User: The target is a restriction endonuclease from Paracoccaceae.

Target sequence: MAQQIAVWGIHMGEHVAARPIELGYVAIGWPELGDLGQYPDREALKTALACTYPDKKPGALPVDAGTLFRFCREIRPGDIVIYPSKHDRMVNIGRLRGDYAHVPGDPDEYRNQRHVAWLGRFPRSNFSQSALNEIGSFITLFAVREHAAEFLDKVGLAVPQQPEAAPPFRKFPNSGRGQFRWPAPCAFSPMSFSR

Starting nanobody, numbered sequentially along the chain: QVQLVESGGGLVQPGGSLRLSCVDSRSISGVYEMNWYRQAPGKERELVAALFIAGTTHYADSVKGRFTISRDNAKNTVYLQMRDLKPEDTAVYYCNLKSEDVGGDDPWGQGTQVTVSS

This is the structural model for those sequences.
């Protein structure tokens, strides 16, 4: 079966200005975690987040870990990204290329990056309000499902064939099962050894 | 061996106009972004304009409203129409095509000099 292309929405801080468009990337924060490739799963990310950001509320850890894991592990080369840029209020649509990259010298402290081939930039007025609401998510990185066709059409792409409508309660419980274990809570410095 | 050829540069007075051309002699396939960059003496190369495969554009703030990027597919040519030129626009202008199909370096042209002087 042909692999379906996923569509992602991402938010970045206004301070990046046009750099993501001009230099061809999207990024997420959390620079103190170092190279995200060192974390094998969501549980390791949750543990690292708790150690690195001790003032963060426990309820935010699963959401942040999910964001980090999706960015590092779930996005595939060829997936589409929708980036609503804050500084100019445009909707940018691009194709993700390559794997996750750690960029330790990034001037915006956006050290966690993915390369993007930008396909087009569009005024927000080109989209329905419901599509704009979907990409207005408070989550930094999220799947775009309901309005994916509307965004893909702007860049001449078709929606991948979707399975039959999901059952009403197709949710998979988050497993509380075995996790990566640090030798002790917060025993590792996030800035410990590079290999 | 040359794949991209820029032309149309020259000496012009402030307020003048020029149209730069970039011809892709090898008809590179899979192009998703067509760009003009410039490099002034002592400065880093900077993006001036981009034309995306979807037909939409991006311009550096310093040239927005004065420069227009366009393409003639029949001639394999990308243009940069420059109007209301200023001394700050003095630079060597380079075109660049980004392609998903080329497994090597994205091609660059040799550049064309634009000098804006009274």
């Amino acid at each position: 079966m042909a692999q379906q292309i996923a569509v992602w929405g991402i938010h970045m801080g206004e301070h990046v200005a046009a750099r993501p468009i001009e230099l061809g990337y999207v990024a997420i924060g959390w620079p103190e975690l170092g190279d995200l490739g060192q974390y094998p799963d969501r549980e390791a990310l949750k543990t690292a987040l708790a150690c690195t950001y001790p003032d963060k509320k426990p309820g935010a850890l699963p959401v942040d870990a999910g964001t980090l894991f999706r960015f590092c592990r779930e996005i595939r080369p060829g997936d589409i990204v929708i980036y609503p840029s804050k500084h100019d209020r445009m909707v940018n649509i691009g194709r993700l290329r390559g794997d996750y990259a750690h960029v330790p010298g990034d001037p915006d402290e956006y050290r966690n990056q993915r390369h993007v081939a930008w396909l087009g930039r569009f005024p927000r007025s080109n989209f329905s309000q419901s599509a704009l609401n979907e990409i207005g998510s408070f989550i930094t990185l999220f799947a775009v499902r309901e309005h994916a066709a509307e965004f893909l059409d702007k860049v001449g792409l078709a929606v991948p064939q979707q399975p039959e409508a999901a059952p009403p309660f197709r949710k998979f419980p988050n497993s509380g099962r075995g996790q990566f274990r640090w030798p002790a809570p917060c025993a590792f410095s996030p800035m410990s050894f590079s290999r | 061996q040359v794949q991209l050829v820029e032309s149309g540069g020259g000496l012009v007075q402030p307020g003048g106009s020029l149209r730069l051309s970039c011809v892709d002699s090898r008809s590179i396939s899979g192009v998703y972004e067509m760009n003009w960059y410039r490099q002034a003496p002592g400065k880093e190369r900077e993006l001036v304009a981009a034309l995306f495969i979807a037909g939409t554009t991006h311009y550096a703030d310093s040239v927005k409203g004065r420069f227009t990027i366009s393409r003639d597919n029949a001639k394999n040519t990308v243009y940069l129409q420059m109007r209301d030129l200023k001394p700050e626009d003095t630079a060597v202008y380079y075109c660049n095509l980004k392609s998903e199909d080329v497994g090597g370096d994205d091609p660059w042209g040799q550049g064309t000099q634009v000098t804006v002087s009274s």

Model: All structures and outcomes here are computed rather than measured, with each effect drawn from a comparison of predicted interfaces.

User: What does Ile53Leu/His58Gln/Ser99Asn do to the starting nanobody?

Model: Predicted binding is sharply reduced. In the starting design, CDR2's Ile53 rests against target Leu119 and His58 hydrogen-bonds to target Glu22, while CDR3's Ser99 only grazes target Arg97. The variant has no reliable placement, so the loss cannot be traced to one substitution. The starting design remains the incumbent.

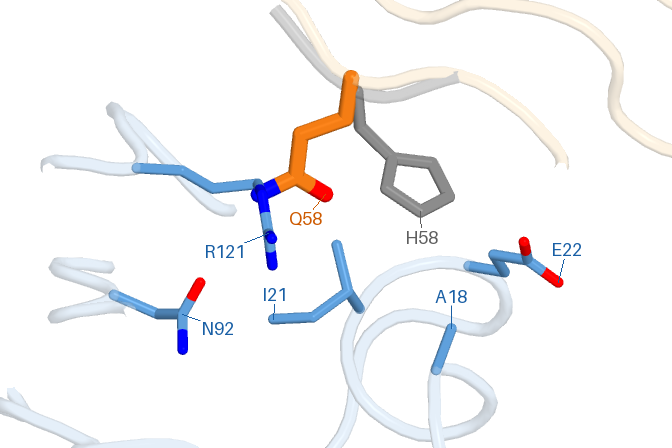
His58Gln overlaid on the earlier pose, with the old side chain gray, the new one orange, and target residues including Ile21, Glu22 and Arg121 blue. Throughout, dashed lines are the polar contacts of just the one model drawn; some don't hold up in repeat predictions, and the text doesn't count them.

User: What about Tyr32His, in CDR1?

Model: The calculation strongly disfavors it. Tyrosine lies against target Ala117, whereas histidine makes no lasting contact. The smaller, more polar ring may be a poor partner for alanine's methyl group. Tyr32 stays.

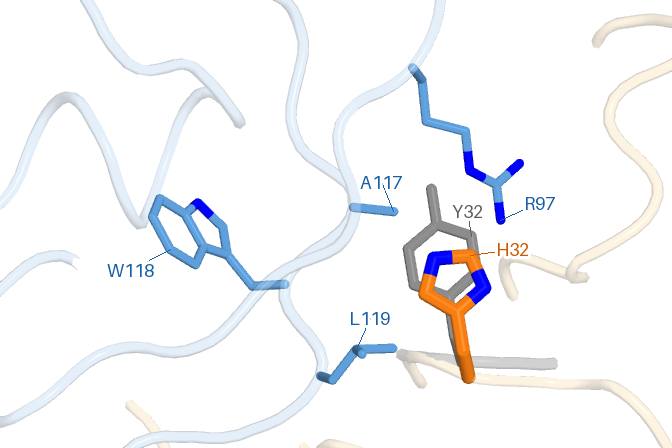
Tyr32His beside target Arg97, Ala117 and Leu119.

User: And Thr56Leu, in CDR2?

Model: Computed binding goes down steeply. Threonine hydrogen-bonds to the backbone of target Arg121 and sits against that residue and Phe122. The variant cannot be placed with confidence, but leucine is bulkier and lacks a hydroxyl, so crowding or a lost hydrogen bond could be responsible. Thr56 is kept.

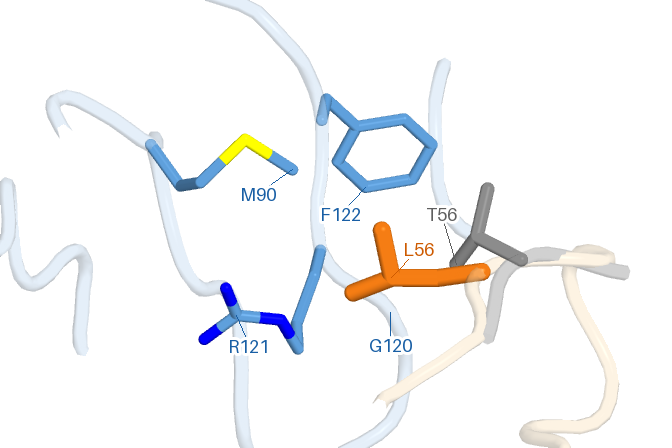
Thr56Leu overlaid on the earlier pose, near target Arg121 and Phe122.

User: How does Ala54Met/Glu100Asp fare?

Model: It is heavily disfavored by the calculation and is dropped. CDR2's Ala54 makes a backbone-to-backbone hydrogen bond with target Leu119 and nestles against Phe122 and Val155, while CDR3's Glu100 forms a salt bridge with target Arg95. No dependable pose emerges for the variant. Methionine might overfill the alanine's space, or the shorter aspartate might miss the arginine.

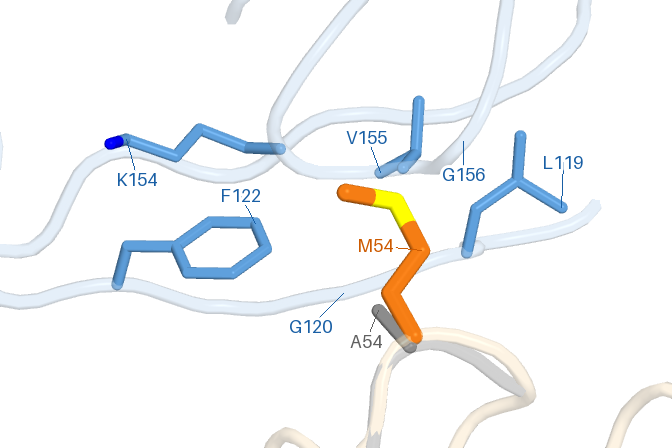
Ala54Met overlaid on the earlier pose, near target Leu119, Phe122 and Val155.

User: What happens with Glu33Trp/His58Gln/Glu100Gln?

Model: Predicted binding falls a long way, and the incumbent stands. CDR1's Glu33, which just brushes target Trp118, becomes much bulkier. The binder also gives up the histidine bonded to target Glu22 and the charge paired with target Arg95. Any of these could matter, and the variant's placement is too uncertain to say which.

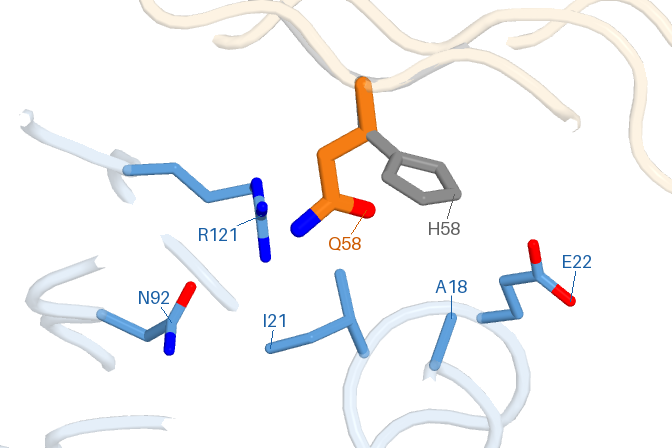
His58Gln overlaid on the earlier pose, near target Glu22 and Arg121.

User: What is the effect of Tyr32Phe/Phe52Ala?

Model: Computed binding goes far down, so neither is kept. Binder position 32, next to target Ala117, loses only a hydroxyl. CDR2's Phe52 loses a whole ring that covers the target strand from Trp118 to Arg121. That looks the likelier cause, although this design has no trustworthy pose and does not separate the two.

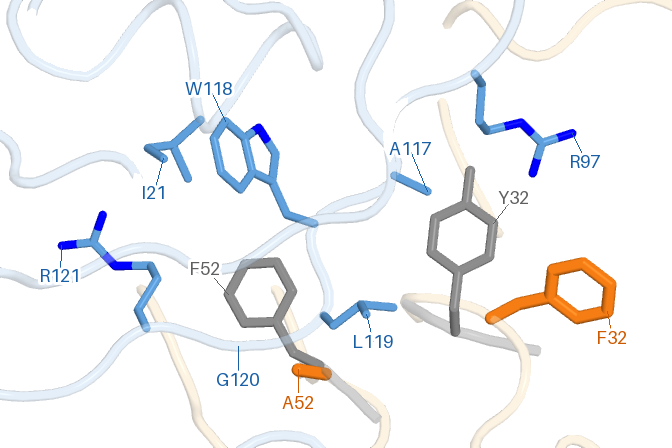
Tyr32Phe/Phe52Ala overlaid on the earlier pose, along target Ala117 to Arg121.

User: And Tyr32Gln by itself?

Model: The calculation disfavors it by a wide margin. A flexible, neutral amide replaces the ring resting on target Ala117, and the binder no longer settles into a convincing pose. Glutamine perhaps gives up that packing without offering anything in return. Tyr32 stays.

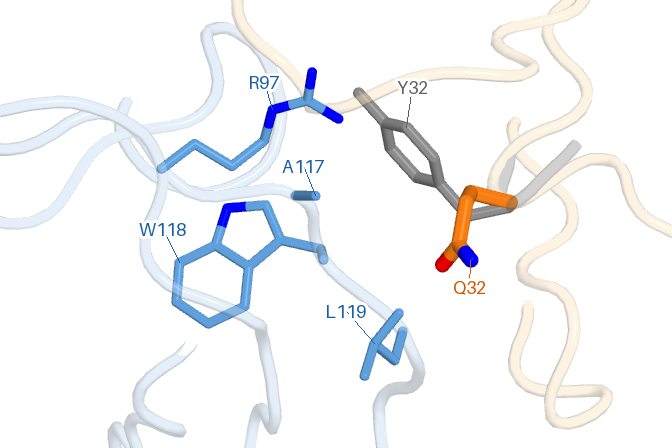
Tyr32Gln overlaid on the earlier pose, near target Arg97, Ala117 and Leu119.

User: What does Tyr32Trp/Glu33Gln do?

Model: Predicted binding is improved, and this design becomes the incumbent. Where tyrosine touches only target Ala117, tryptophan also reaches Arg97 and Leu119. Its broad ring suits both aliphatic side chains and arginine's flat guanidinium group. Binder Gln33 grazes target Trp118 just as glutamate does. The new contacts point to tryptophan, but removing the neighboring charge may contribute too.

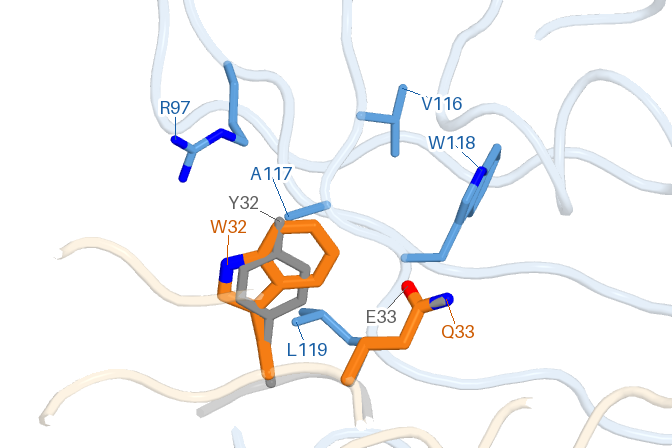
Tyr32Trp/Glu33Gln beside target Arg97, Ala117, Trp118 and Leu119.

User: What about Ser29Ala, also in CDR1?

Model: Predicted binding is essentially unchanged. Neither serine nor alanine holds a contact with the target, so the hydroxyl seems to matter little. The incumbent keeps Ser29.

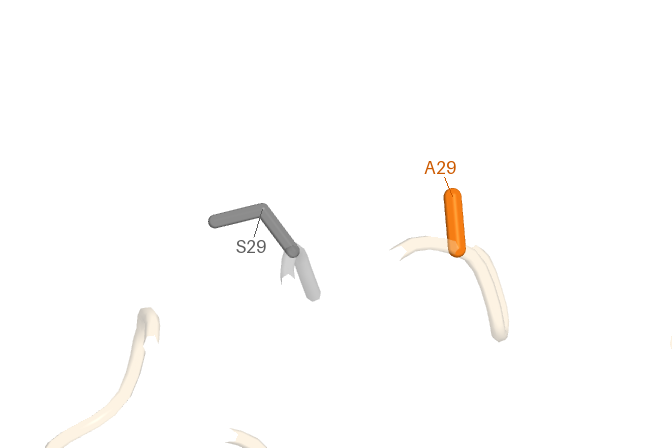
Ser29Ala with the old binder overlaid on the new pose and no target residue near enough to draw.

User: How does Ile53Thr compare?

Model: It is strongly disfavored by the calculation. Isoleucine packs against target Leu119, while threonine makes a backbone-to-backbone hydrogen bond with it instead. Binder Val31 gains contact with that leucine, but binder Trp32 loses target Ala117. The new bond apparently cannot make up for the lost hydrophobic packing, and Ile53 is retained.

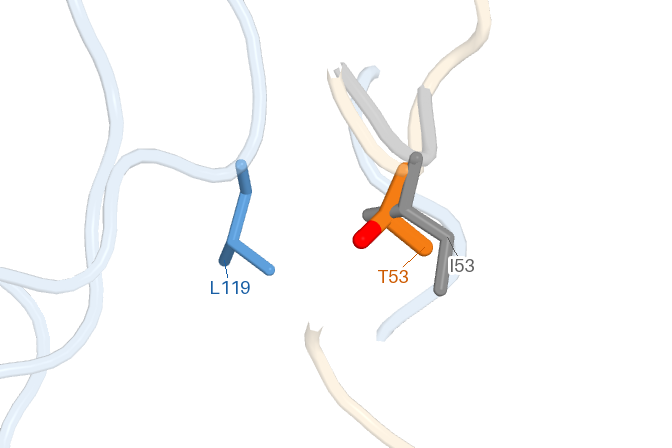
Ile53Thr beside target Leu119.

User: And Gln33Arg/Phe52Tyr/Ala54Phe?

Model: Computed binding drops sharply, leaving the incumbent in place. The binder gains a positive charge near target Trp118, a hydroxyl on the ring covering Trp118 to Arg121, and a large ring where alanine meets target Phe122 and Val155. Crowding is plausible, but with no credible pose the cause remains open.

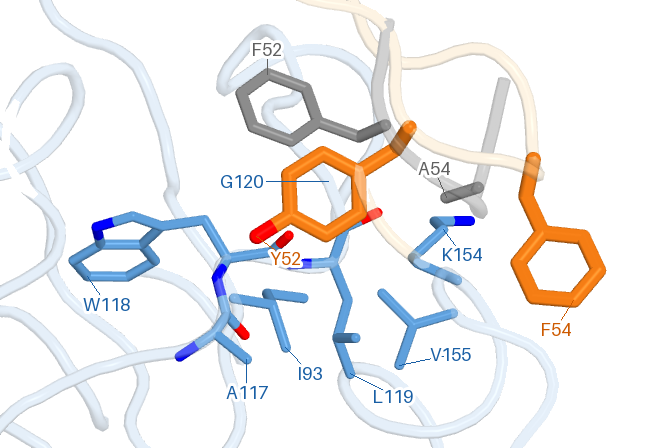
Phe52Tyr/Ala54Phe overlaid on the earlier pose, near target Trp118, Leu119 and Val155.

User: What does Lys98Ile do in CDR3?

Model: Computed binding goes up, making this the new incumbent. Lysine has no stable contact, whereas isoleucine packs against target Arg97. Elsewhere in the binder, Trp32 reaches target Arg95, Gln33 hydrogen-bonds to the backbone of target Trp118, and the Asp101 backbone bonds to target Arg97. Replacing a positive charge with a hydrophobic group probably lets the loop settle against this arginine-bearing surface.

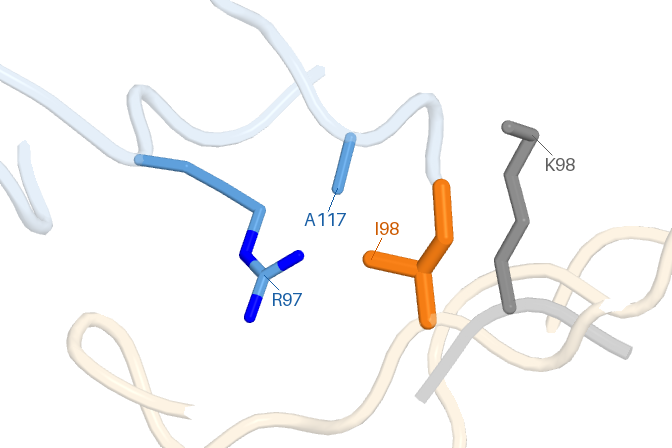
Lys98Ile beside target Arg97 and Ala117.

User: What about Trp32Phe/Tyr59Ser/Ile98Gly?

Model: Predicted binding is reduced, and the incumbent holds. The pose shifts: phenylalanine keeps only target Ala117, glycine loses target Arg97, and CDR2's Ser59 brushes target Glu22 where tyrosine has no steady contact. The hydrogen bonds from binder Gln33 and Asp101 disappear, although binder Glu100 regains a salt bridge with target Arg95. Thinner packing around the arginines may explain the decline, but no substitution is isolated.

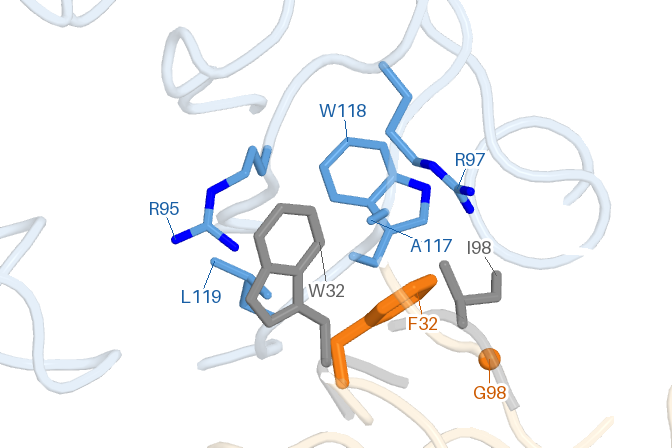
Trp32Phe/Ile98Gly beside target Arg95, Arg97, Ala117 and Leu119.

User: What does Phe52Ala do alone?

Model: Predicted binding is greatly reduced, and no reliable pose remains. A methyl group cannot cover target Trp118 to Arg121 as the ring does, particularly over Gly120, whose lack of a side chain leaves room for a flat partner. This isolates Phe52 as important, and it stays.

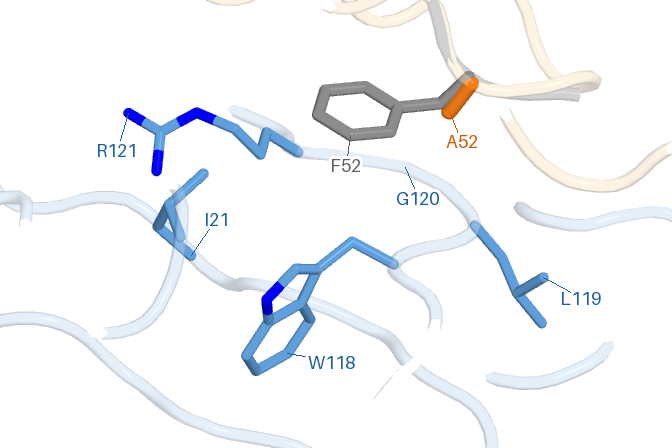
Phe52Ala overlaid on the earlier pose, along target Trp118 to Arg121.

User: And Phe52Trp/Asp101Asn/Val102Gly?

Model: The calculation strongly disfavors the combination, which is discarded. Tryptophan keeps phenylalanine's contacts and adds target Ile21, but CDR3 loosens from target Arg97. Binder Asn101 lacks aspartate's backbone hydrogen bond, Gly102 only grazes the arginine that valine packs against, and Ile98 loses contact as well. The damage may therefore lie in CDR3, though the larger ring is not tested alone.

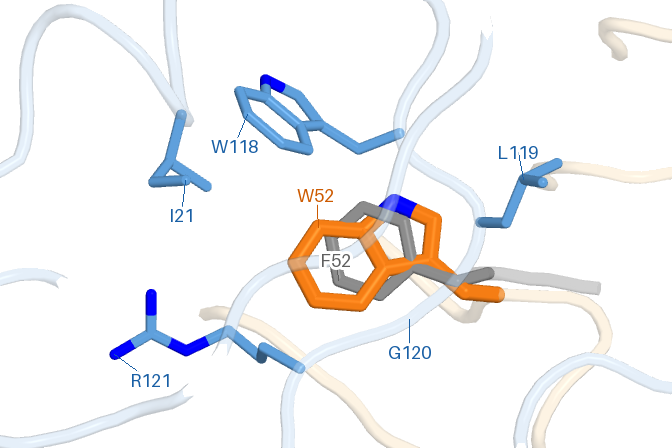
Phe52Trp beside target Ile21 and Trp118 to Arg121.

User: How does Trp32Glu/Val102Pro/Gly103Asn fare?

Model: It is favored by the calculation and becomes the incumbent. Glutamate gives up tryptophan's contacts with target Arg97 and Ala117, but still packs on Arg95 and Leu119 and adds a salt bridge to Arg95. In CDR3, proline trades valine's packing on target Arg97 for Pro77 and Gly78, and its backbone hydrogen-bonds to that of target Gly98. Asparagine touches target Pro77, which the glycine it replaces does not. Binder Gln33 now packs on target Trp118, and binder Ile53 adds a backbone bond to target Leu119. Charge pairing and a stiffer loop could both help, so the credit belongs to the set.

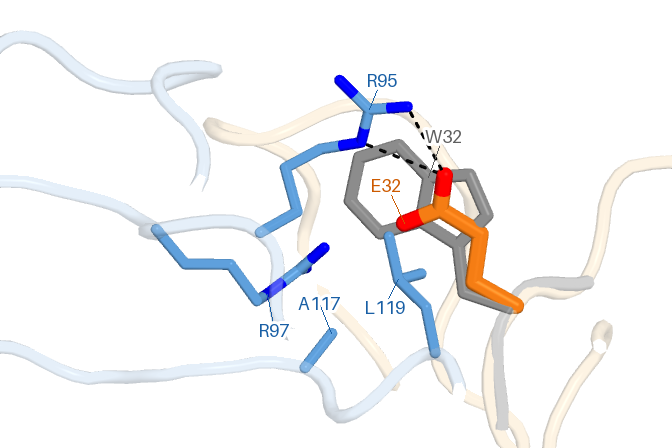
Trp32Glu beside target Arg95, Arg97, Ala117 and Leu119.

User: What happens with Pro102Trp?

Model: Computed binding stays about level. Tryptophan loses proline's contacts with target Pro77, Gly78 and Gly98 and merely skims Arg97. The newly gained contacts of binder Gln33 and Ile53 also go, as does the Asp101 backbone bond. Binder Glu100 meanwhile packs against target Arg95 and forms a salt bridge with it, which may compensate, though the contacts do not fully explain the tie. Pro102 stays.

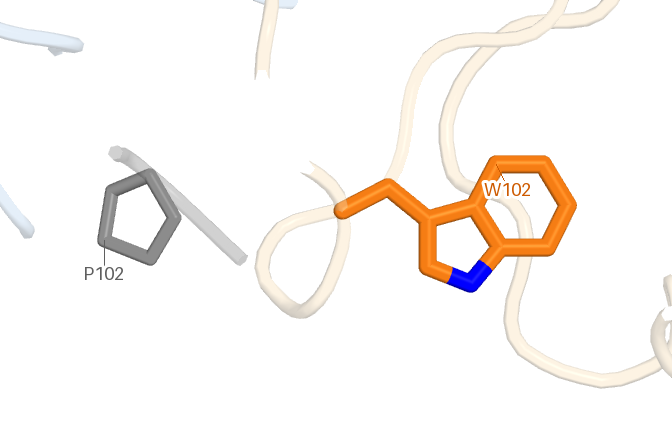
Pro102Trp with the old binder overlaid on the new pose and no target residue near enough to draw.

User: And Asp101Gln?

Model: Predicted binding is effectively unchanged. Both residues hydrogen-bond to target Arg97 through their own backbone, which probably explains why this swap of side chains makes little difference. The incumbent keeps Asp101.

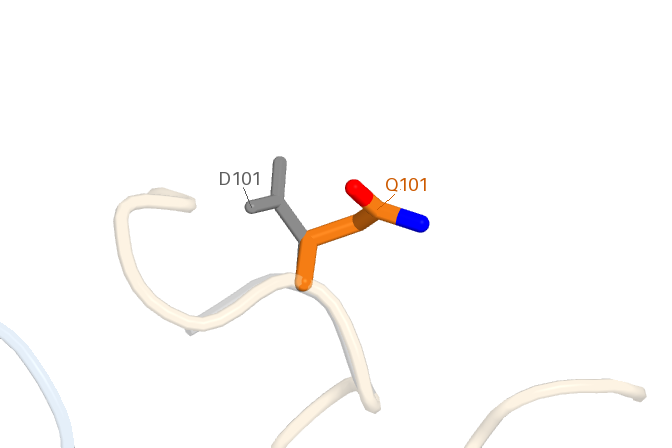
Asp101Gln, with no target residue near enough to draw.

User: Which design is best overall, and what does this target want from a binder?

Model: The best carries Tyr32Glu/Glu33Gln/Lys98Ile/Val102Pro/Gly103Asn relative to the start. Its predicted binding is greatly improved, and its interface is modelled with confidence.

Final sequence: QVQLVESGGGLVQPGGSLRLSCVDSRSISGVEQMNWYRQAPGKERELVAALFIAGTTHYADSVKGRFTISRDNAKNTVYLQMRDLKPEDTAVYYCNLISEDPNGDDPWGQGTQVTVSS

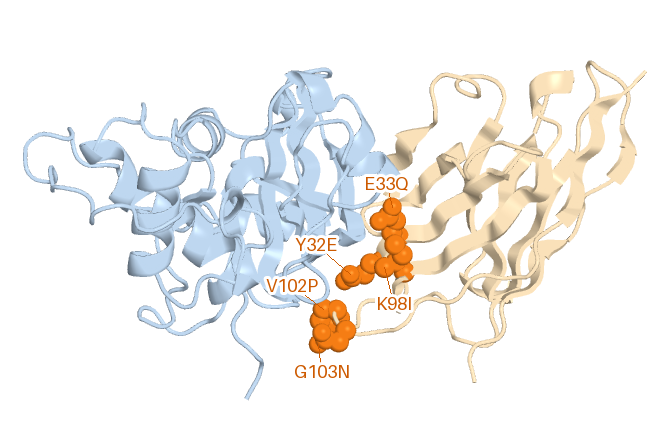
The final complex, with the target pale blue, the binder pale orange and side chains that differ from the start as orange spheres.

Along the target strand from Trp118 to Phe122, the predictions favor keeping CDR2 intact: an aromatic ring at Phe52, a hydrophobic side chain at Ile53, and a small polar one at Thr56. Each suffers badly from the single substitution tried there. Binder Ala54 fits against target Phe122 and Val155, while binder His58 and framework Leu47 meet the helix at target Glu22. Small size at 54 and histidine at 58 look prudent, though both are changed only in combinations.

Around target Arg95 and Arg97, the predictions favor hydrophobic packing and acidic partners. Binder position 32 appears in favored designs as a broad tryptophan or as a glutamate paired with Arg95, beside a Gln33 that bonds to the target's Trp118 backbone. Position 98 prefers isoleucine to lysine. CDR3 then holds target Arg97 through backbone hydrogen bonds from Ser99, Asp101 and Gly104 and a salt bridge from Asp106, while Pro102 and Asn103 reach target Pro77. Binder positions 29, 101 and 102 tolerate the single substitutions tried.

The predictions argue against histidine or glutamine at binder position 32, alanine at 52, threonine at 53, leucine at 56 and lysine at 98, and more tentatively against bulk at 54 or changes that loosen CDR3 from target Arg97.